Engineer: The target is arsenate reductase from Embleya: MEVWLNPACSKCRAAVDLLDAEGASYTVRRYLEEPPSGAGIEAVLGRLGLEPWDFTRLGEAVAAELGIADWGREAGDRARWVAALAAHPVLIQRPIITADDGHAVVGRSPEAVRSVLG

The starting minibinder is: SNLIKEVKIRISKENAEKLDDKLFDFKEEHPKVKLEYDVYLEEDENGEEYLVFVIKVPEEYVEEVRKLQ

A model of the two together, with the target as the first chain:
């Protein structure tokens, strides 16, 4: 089990606290310090079952500065969104919990975190 | 009725992350509610930059969404 987190994020702290309380074993990736590649982002999106625009923190100032609101959200637009996430890791939604069975969740609720423990 | 309303929220760059978090969490807590949004960069009269969230949500949730700011 791998957790992509930002230590300053309260939802990341809550997710880790719940995993610890349940006795889970996991590794931590501080993705702001060790940014994922575009390929790494594509792999995680595939495990999440999300499109990149569902994974992007639109309220970050850099998203608005890039003009993301004018971008398409079609299959042909995916590469542009993935490139933006790779170039600006602050845009990545967190925490991301990838279970050993290969599925992943955005662990921002207790229900989501517990769903990877099955 | 399933009338979709547009809610515009003007917010500082500093506070936009909190609103974005609340909107994401709202969508997770209400998976059957159709909520979509975009965020635009604008300038005020003094040239100071701020963000505008343009949120499309069913009419019955408009007041709840306004309270997220």
């Amino acid at each position: 089990m791998e957790v992509w987190l930002n230590p300053a994020c309260s939802k990341c702290r809550a997710a880790v606290d719940l995993l610890d309380a349940e006795g889970a074993s996991y590794t931590v990736r501080r993705y702001l310090e060790e940014p994922p590649s575009g390929a790494g982002i594509e792999a995680v999106l595939g495990r999440l079952g999300l499109e990149p625009w569902d994974f992007t923190r639109l309220g970050e100032a850099v998203a608005a500065e890039l003009g993301i609101a004018d971008w398409g959200r079609e299959a042909g637009d995916r590469a542009r969104w993935v490139a933006a996430l790779a170039a600006h890791p602050v845009l990545i939604q967190r925490p991301i919990i990838t279970a050993d069975d290969g599925h992943a969740v955005v662990g921002r609720s207790p229900e989501a975190v517990r769903s990877v423990l099955g | 009725s399933n009338l979709i309303k547009e809610v515009k929220i003007r917010i500082s760059k500093e506070n936009a992350e909190k609103l974005d978090d609340k909107l994401f969490d709202f969508k997770e807590e209400h998976p059957k509610v159709k909520l979509e949004y975009d965020v635009y960069l604008e300038e005020d009269e003094n040239g100071e930059e701020y963000l505008v969230f343009v949120i499309k949500v069913p009419e019955e949730y408009v007041e709840e969404v306004r309270k997220l700011q």

Analyst: Every structure and outcome here is computed, and none reflects a measured affinity.

Engineer: Binder F53, on the third strand, rests against target G59. Would swapping the starting design, our reference, for F53L be a predicted improvement?

Analyst: No, a setback. Leucine makes no consistent contact with the target, probably because it cannot reach as far as the ring.

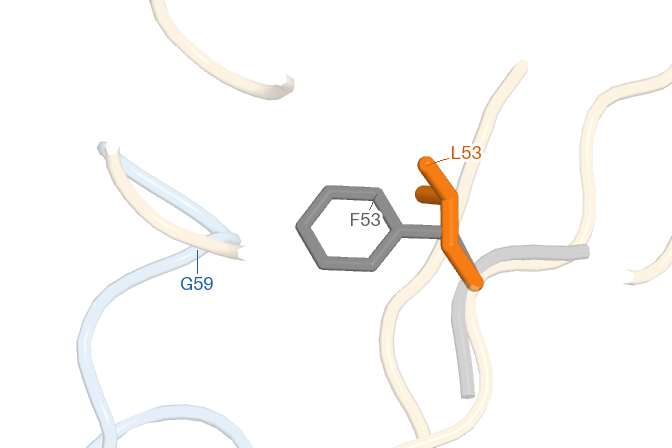
F53L near target G59, with the old side chain gray, the new one orange and target residues blue. The close-ups each come from a single predicted structure, whose polar contacts are dashed; only those that persist from model to model count as bonds in the text.

Engineer: D25, on the binder's first helix, forms a salt bridge with target R108. Should D25N be considered a gain-of-binding mutant?

Analyst: No, it loses predicted binding heavily, and no reliable complex emerges. Asparagine keeps the size but removes the charge, which suggests that the attraction to arginine matters.

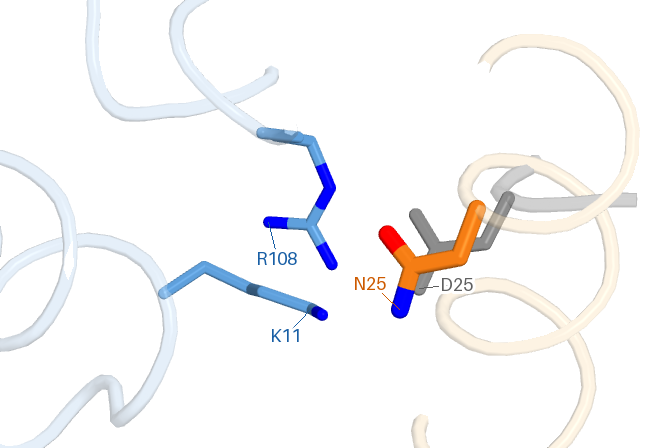
D25N with target K11 and R108.

Engineer: Back at the ring that touches target G59, is F53A tolerated without loss of predicted affinity?

Analyst: No, the predicted loss is large, and the binder has no dependable placement. Alanine removes even more than leucine, so bulk probably helps cover this glycine.

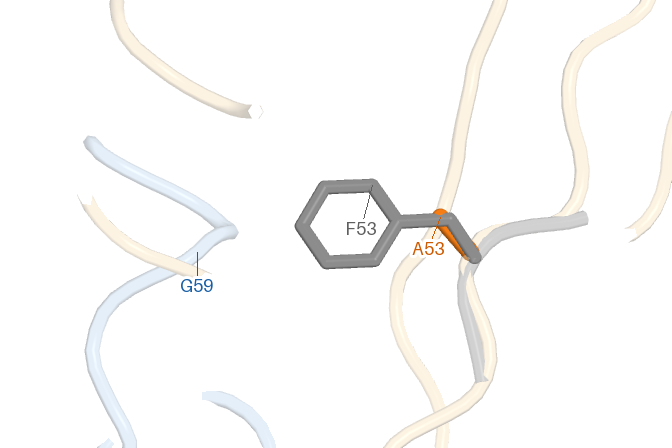
F53A beside target G59.

Engineer: L41, on the binder's second strand, touches A64 in a target helix. Would L41F make a better reference?

Analyst: No, it is a major predicted setback, with the binding arrangement left uncertain. A broad, rigid ring may not fit where leucine does.

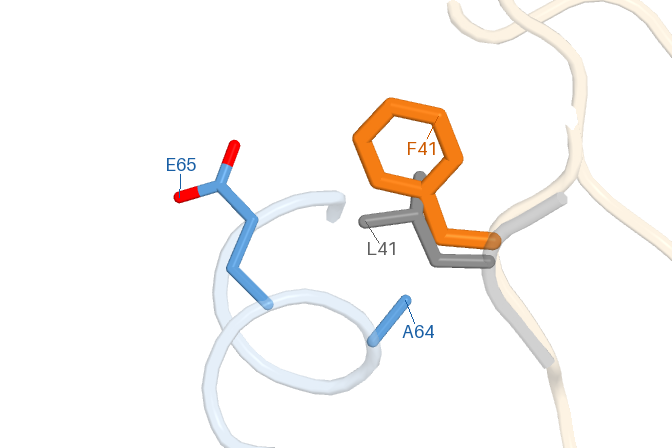
L41F with target A64 and E65.

Engineer: On the same strand, D38 touches target A69 and forms a salt bridge with target R73. Does D38N gain binding?

Analyst: No, predicted binding is about neutral, so we keep the reference. Asparagine still touches A69 and now hydrogen-bonds to R73. A polar partner seems sufficient for this arginine, even without a charge.

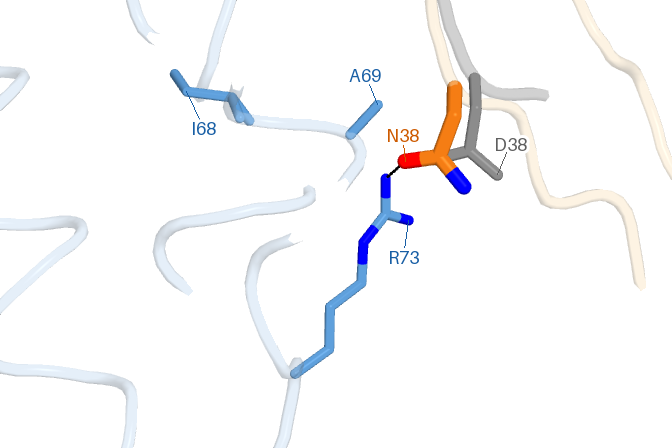
D38N with target I68, A69 and R73.

Engineer: A16, in the binder's first helix, only grazes target G59. Is A16E tolerated?

Analyst: No, predicted affinity falls steeply, and the model finds no convincing fit. Glycine lets a partner come close to its backbone, which may leave no room for a long, charged side chain.

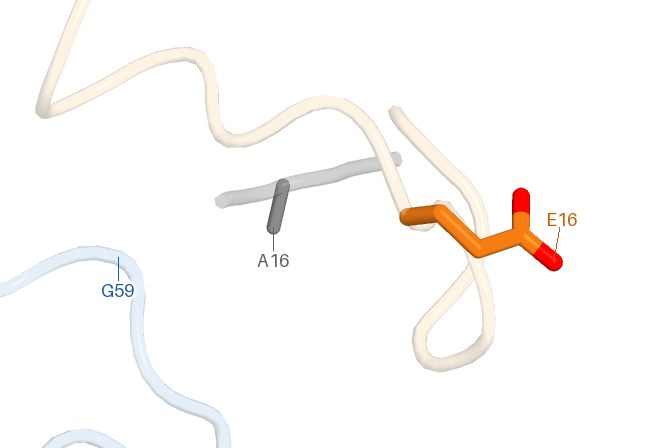
A16E overlaid on the earlier design's pose, beside target G59.

Engineer: Binder D20, one turn along, lies against target G59 and hydrogen-bonds to the backbone of L58 and G59. Would switching to D20Q improve our design?

Analyst: No, the prediction is far worse and gives no trustworthy pose. Glutamine can form hydrogen bonds, but it may be too long to do so this close to the loop.

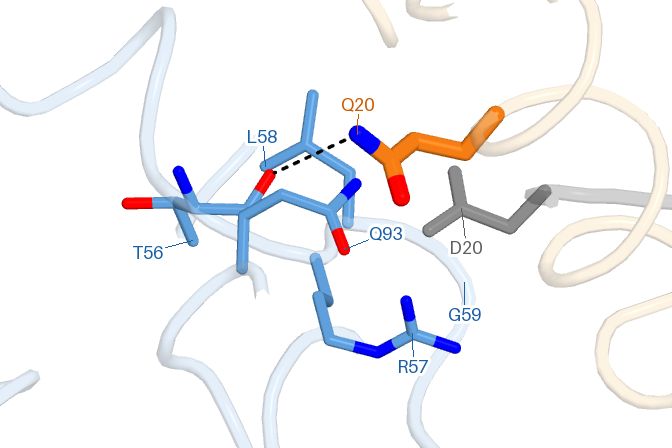
D20Q with target T56, R57, L58, G59 and Q93.

Engineer: Returning to the aspartate paired with target R108, does D25R count as a gain of binding?

Analyst: No, predicted binding drops sharply, with no settled complex. A positive charge would be expected to repel R108. Together with D25N, this points to a need for negative charge here.

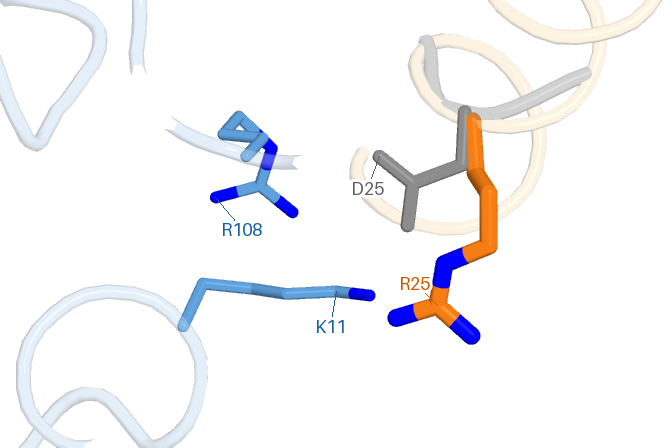
D25R overlaid on the earlier design's pose, with target K11 and R108.

Engineer: Y40, on the binder's second strand, leans on target A69. Is affinity preserved with Y40K?

Analyst: No, some is lost in the prediction. Lysine still touches A69, but binder K13 stops resting on target A61. Its flexible chain may be a poorer support than the flat ring.

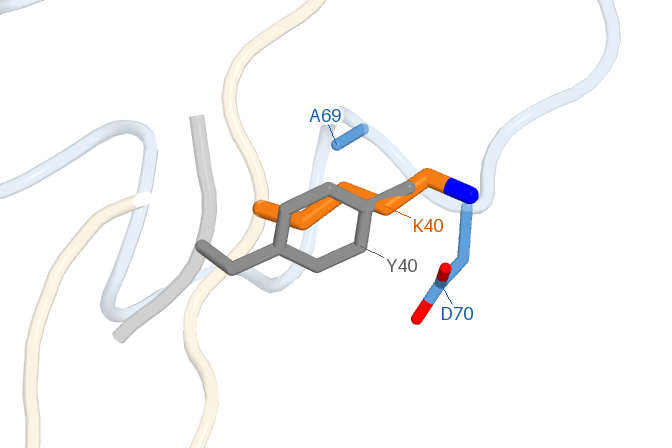
Y40K with target A69 and D70.

Engineer: Would replacing that same ring against target A69 with an acid, Y40E, improve on the reference?

Analyst: No, it is a large predicted setback, and the pose becomes unreliable. Glutamate offers less nonpolar surface and may be repelled by nearby target D70, which could explain why it fares worse than lysine.

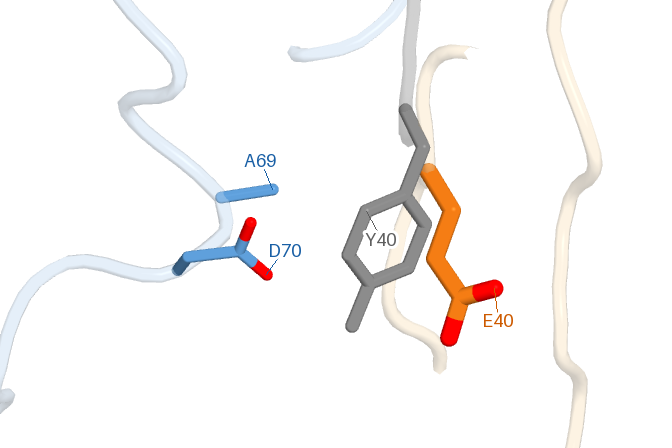
Y40E with target A69 and D70.

Engineer: Consider D20 again, with its hydrogen bonds to the backbone of target L58 and G59. Is D20S a gain-of-binding mutant?

Analyst: Yes, it gains a great deal of predicted binding and becomes the reference. Serine keeps the bond to G59, and binder A16 now sits firmly against that glycine. Binder D21 gives up its salt bridge with target R108, but gains one with R94 and a hydrogen bond to Q93. A short side chain probably lets the helix settle closer, which also fits the glutamine result.

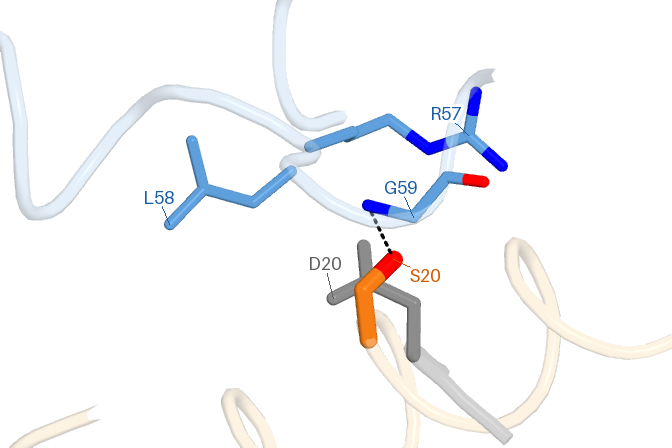
D20S with target R57, L58 and G59.

Engineer: With S20 carried forward, binder V39 on the second strand touches target L58. Is V39Y tolerated?

Analyst: No, much predicted affinity is lost, and no credible arrangement appears. Valine suits both a strand and a leucine neighbor, whereas tyrosine probably crowds the space.

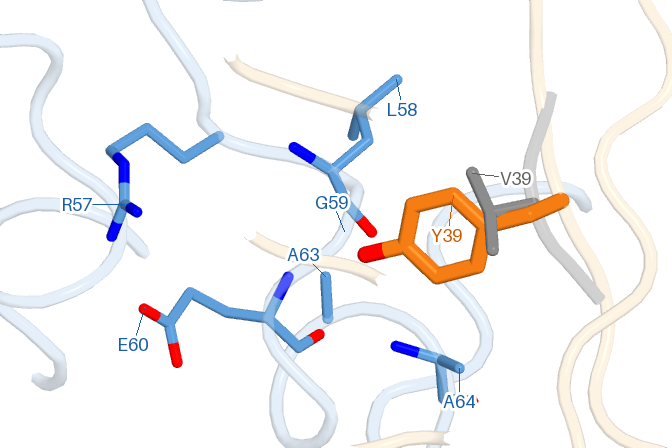
V39Y overlaid on the earlier design's pose, with target R57 through E60, A63 and A64.

Engineer: Binder A16 now nestles against target G59. Would A16Q be an improvement?

Analyst: No, a severe predicted setback, without a well-defined complex. Glutamine is neutral, so length looks like the problem it shares with glutamate.

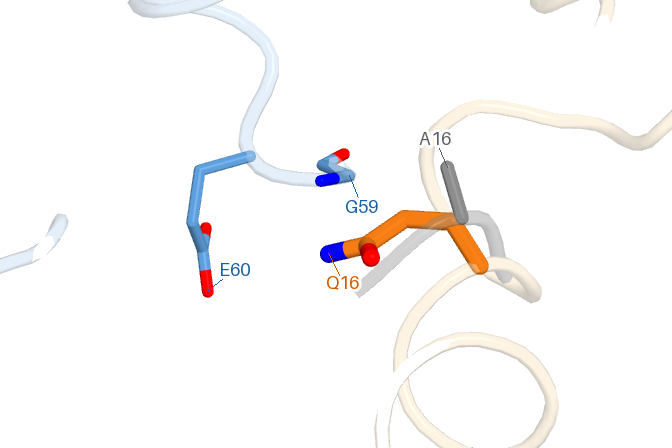
A16Q with target G59 and E60.

Engineer: Y37, on the binder's second strand, lies against target L58 and makes a backbone hydrogen bond to target R73. Does Y37S gain binding?

Analyst: No, it loses binding in the prediction. The backbone bond survives, but the L58 contact goes. Binder F53 now reaches L58, and V39 touches target A63 and A64, apparently without making up for the missing ring.

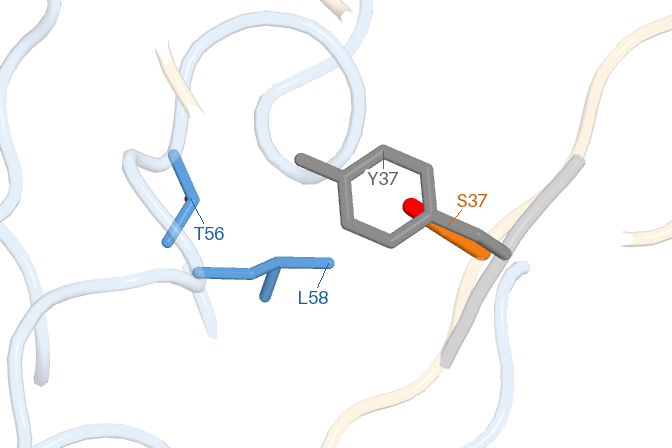
Y37S with target T56 and L58.

Engineer: Is Y37L tolerated at that same contact with target L58?

Analyst: No, predicted affinity drops much further, and the binder's position is unclear. Hydrophobicity alone seems insufficient, so the ring's shape may matter. The contacts don't explain why leucine fares worse than serine.

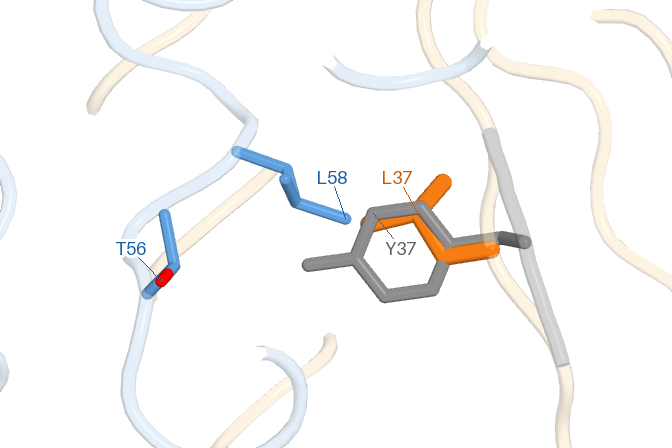
Y37L with target T56 and L58.

Engineer: Would A16M, replacing the alanine against target G59 with a longer nonpolar residue, improve on the reference?

Analyst: No, it is predicted to be far worse and cannot be placed with confidence. Acidic, neutral polar and nonpolar substitutions all lose here, implying a limit on size.

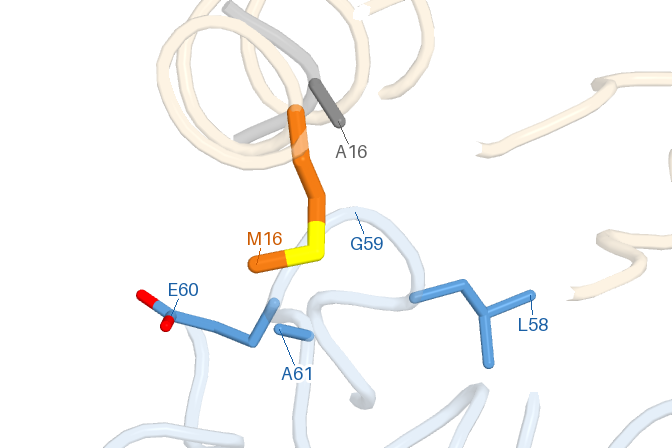
A16M overlaid on the earlier design's pose, with target L58, G59, E60 and A61.

Engineer: F24, in the binder's first helix, fits against target Q93, V106 and R108. Should F24Y be considered a gain of binding?

Analyst: No, it loses a lot of predicted binding, although the ring keeps those neighbors. Binder L41 picks up target E65, but binder K27 loses its salt bridge to target D54, and Y37 its backbone bond to target R73. The added hydroxyl may nudge the whole binder out of position.

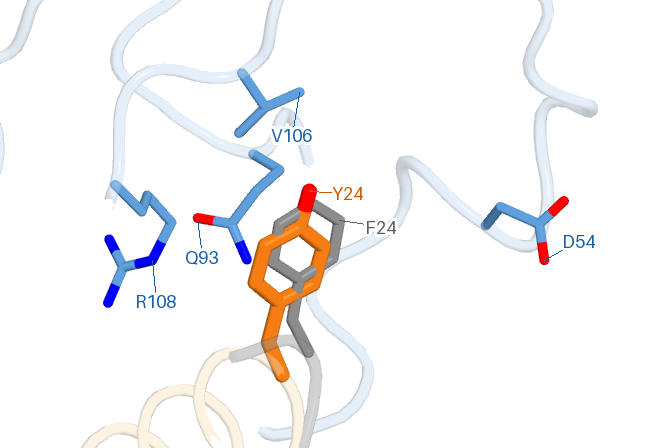
F24Y with target D54, Q93, V106 and R108.

Engineer: E17, early in that helix, forms a salt bridge with target R57 but also presses against the similarly charged target E60. Is E17P tolerated?

Analyst: Yes, and predicted affinity even improves, making this the reference. Proline gives up the salt bridge and rests on G59 and E60, while binder F53 regains contact with G59. Relief of charge repulsion probably helps, and proline is often accommodated near a helix's start, where its missing backbone hydrogen matters less.

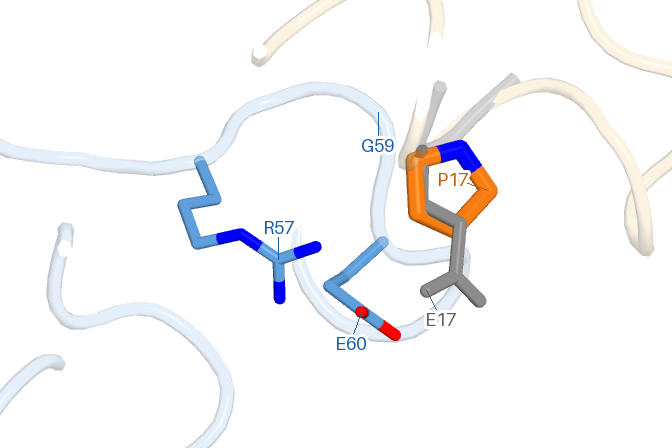
E17P with target R57, G59 and E60.

Engineer: Which design comes out best overall?

Analyst: D20S/E17P, which is predicted to be far better than the start, with a confidently modelled interface: SNLIKEVKIRISKENAPKLSDKLFDFKEEHPKVKLEYDVYLEEDENGEEYLVFVIKVPEEYVEEVRKLQ

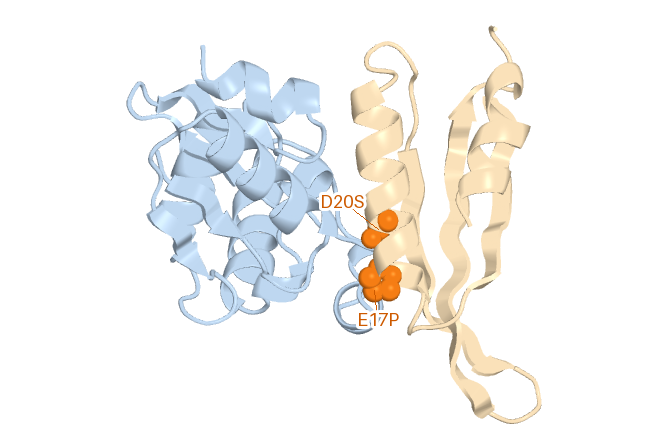
The final complex, with the target pale blue, the binder pale orange and the side chains that differ from the start as orange spheres.

Engineer: What does this target want from a binder?

Analyst: The predictions favor a close fit around the target loop at L58, G59 and E60. That means a small alanine at binder position 16, a compact, uncharged proline at 17 and a short hydrogen-bonding serine at 20. Binder Y37, V39 and F53 supply nonpolar contact with the same loop, and Y40 covers target A69.

They also favor phenylalanine at 24 against target Q93, V106 and R108, and a negative charge at 25 facing R108. Binder D21 pairs with target R57 and R94, and K27 with target D54, though neither position is varied. At 38, aspartate and asparagine serve about equally well against target R73.

The changes predicted to hurt are long side chains at 16 or 20, bulky rings at 39 or 41, a hydroxyl on F24, loss of the acid at 25, and removal of the rings at 37, 40 or 53.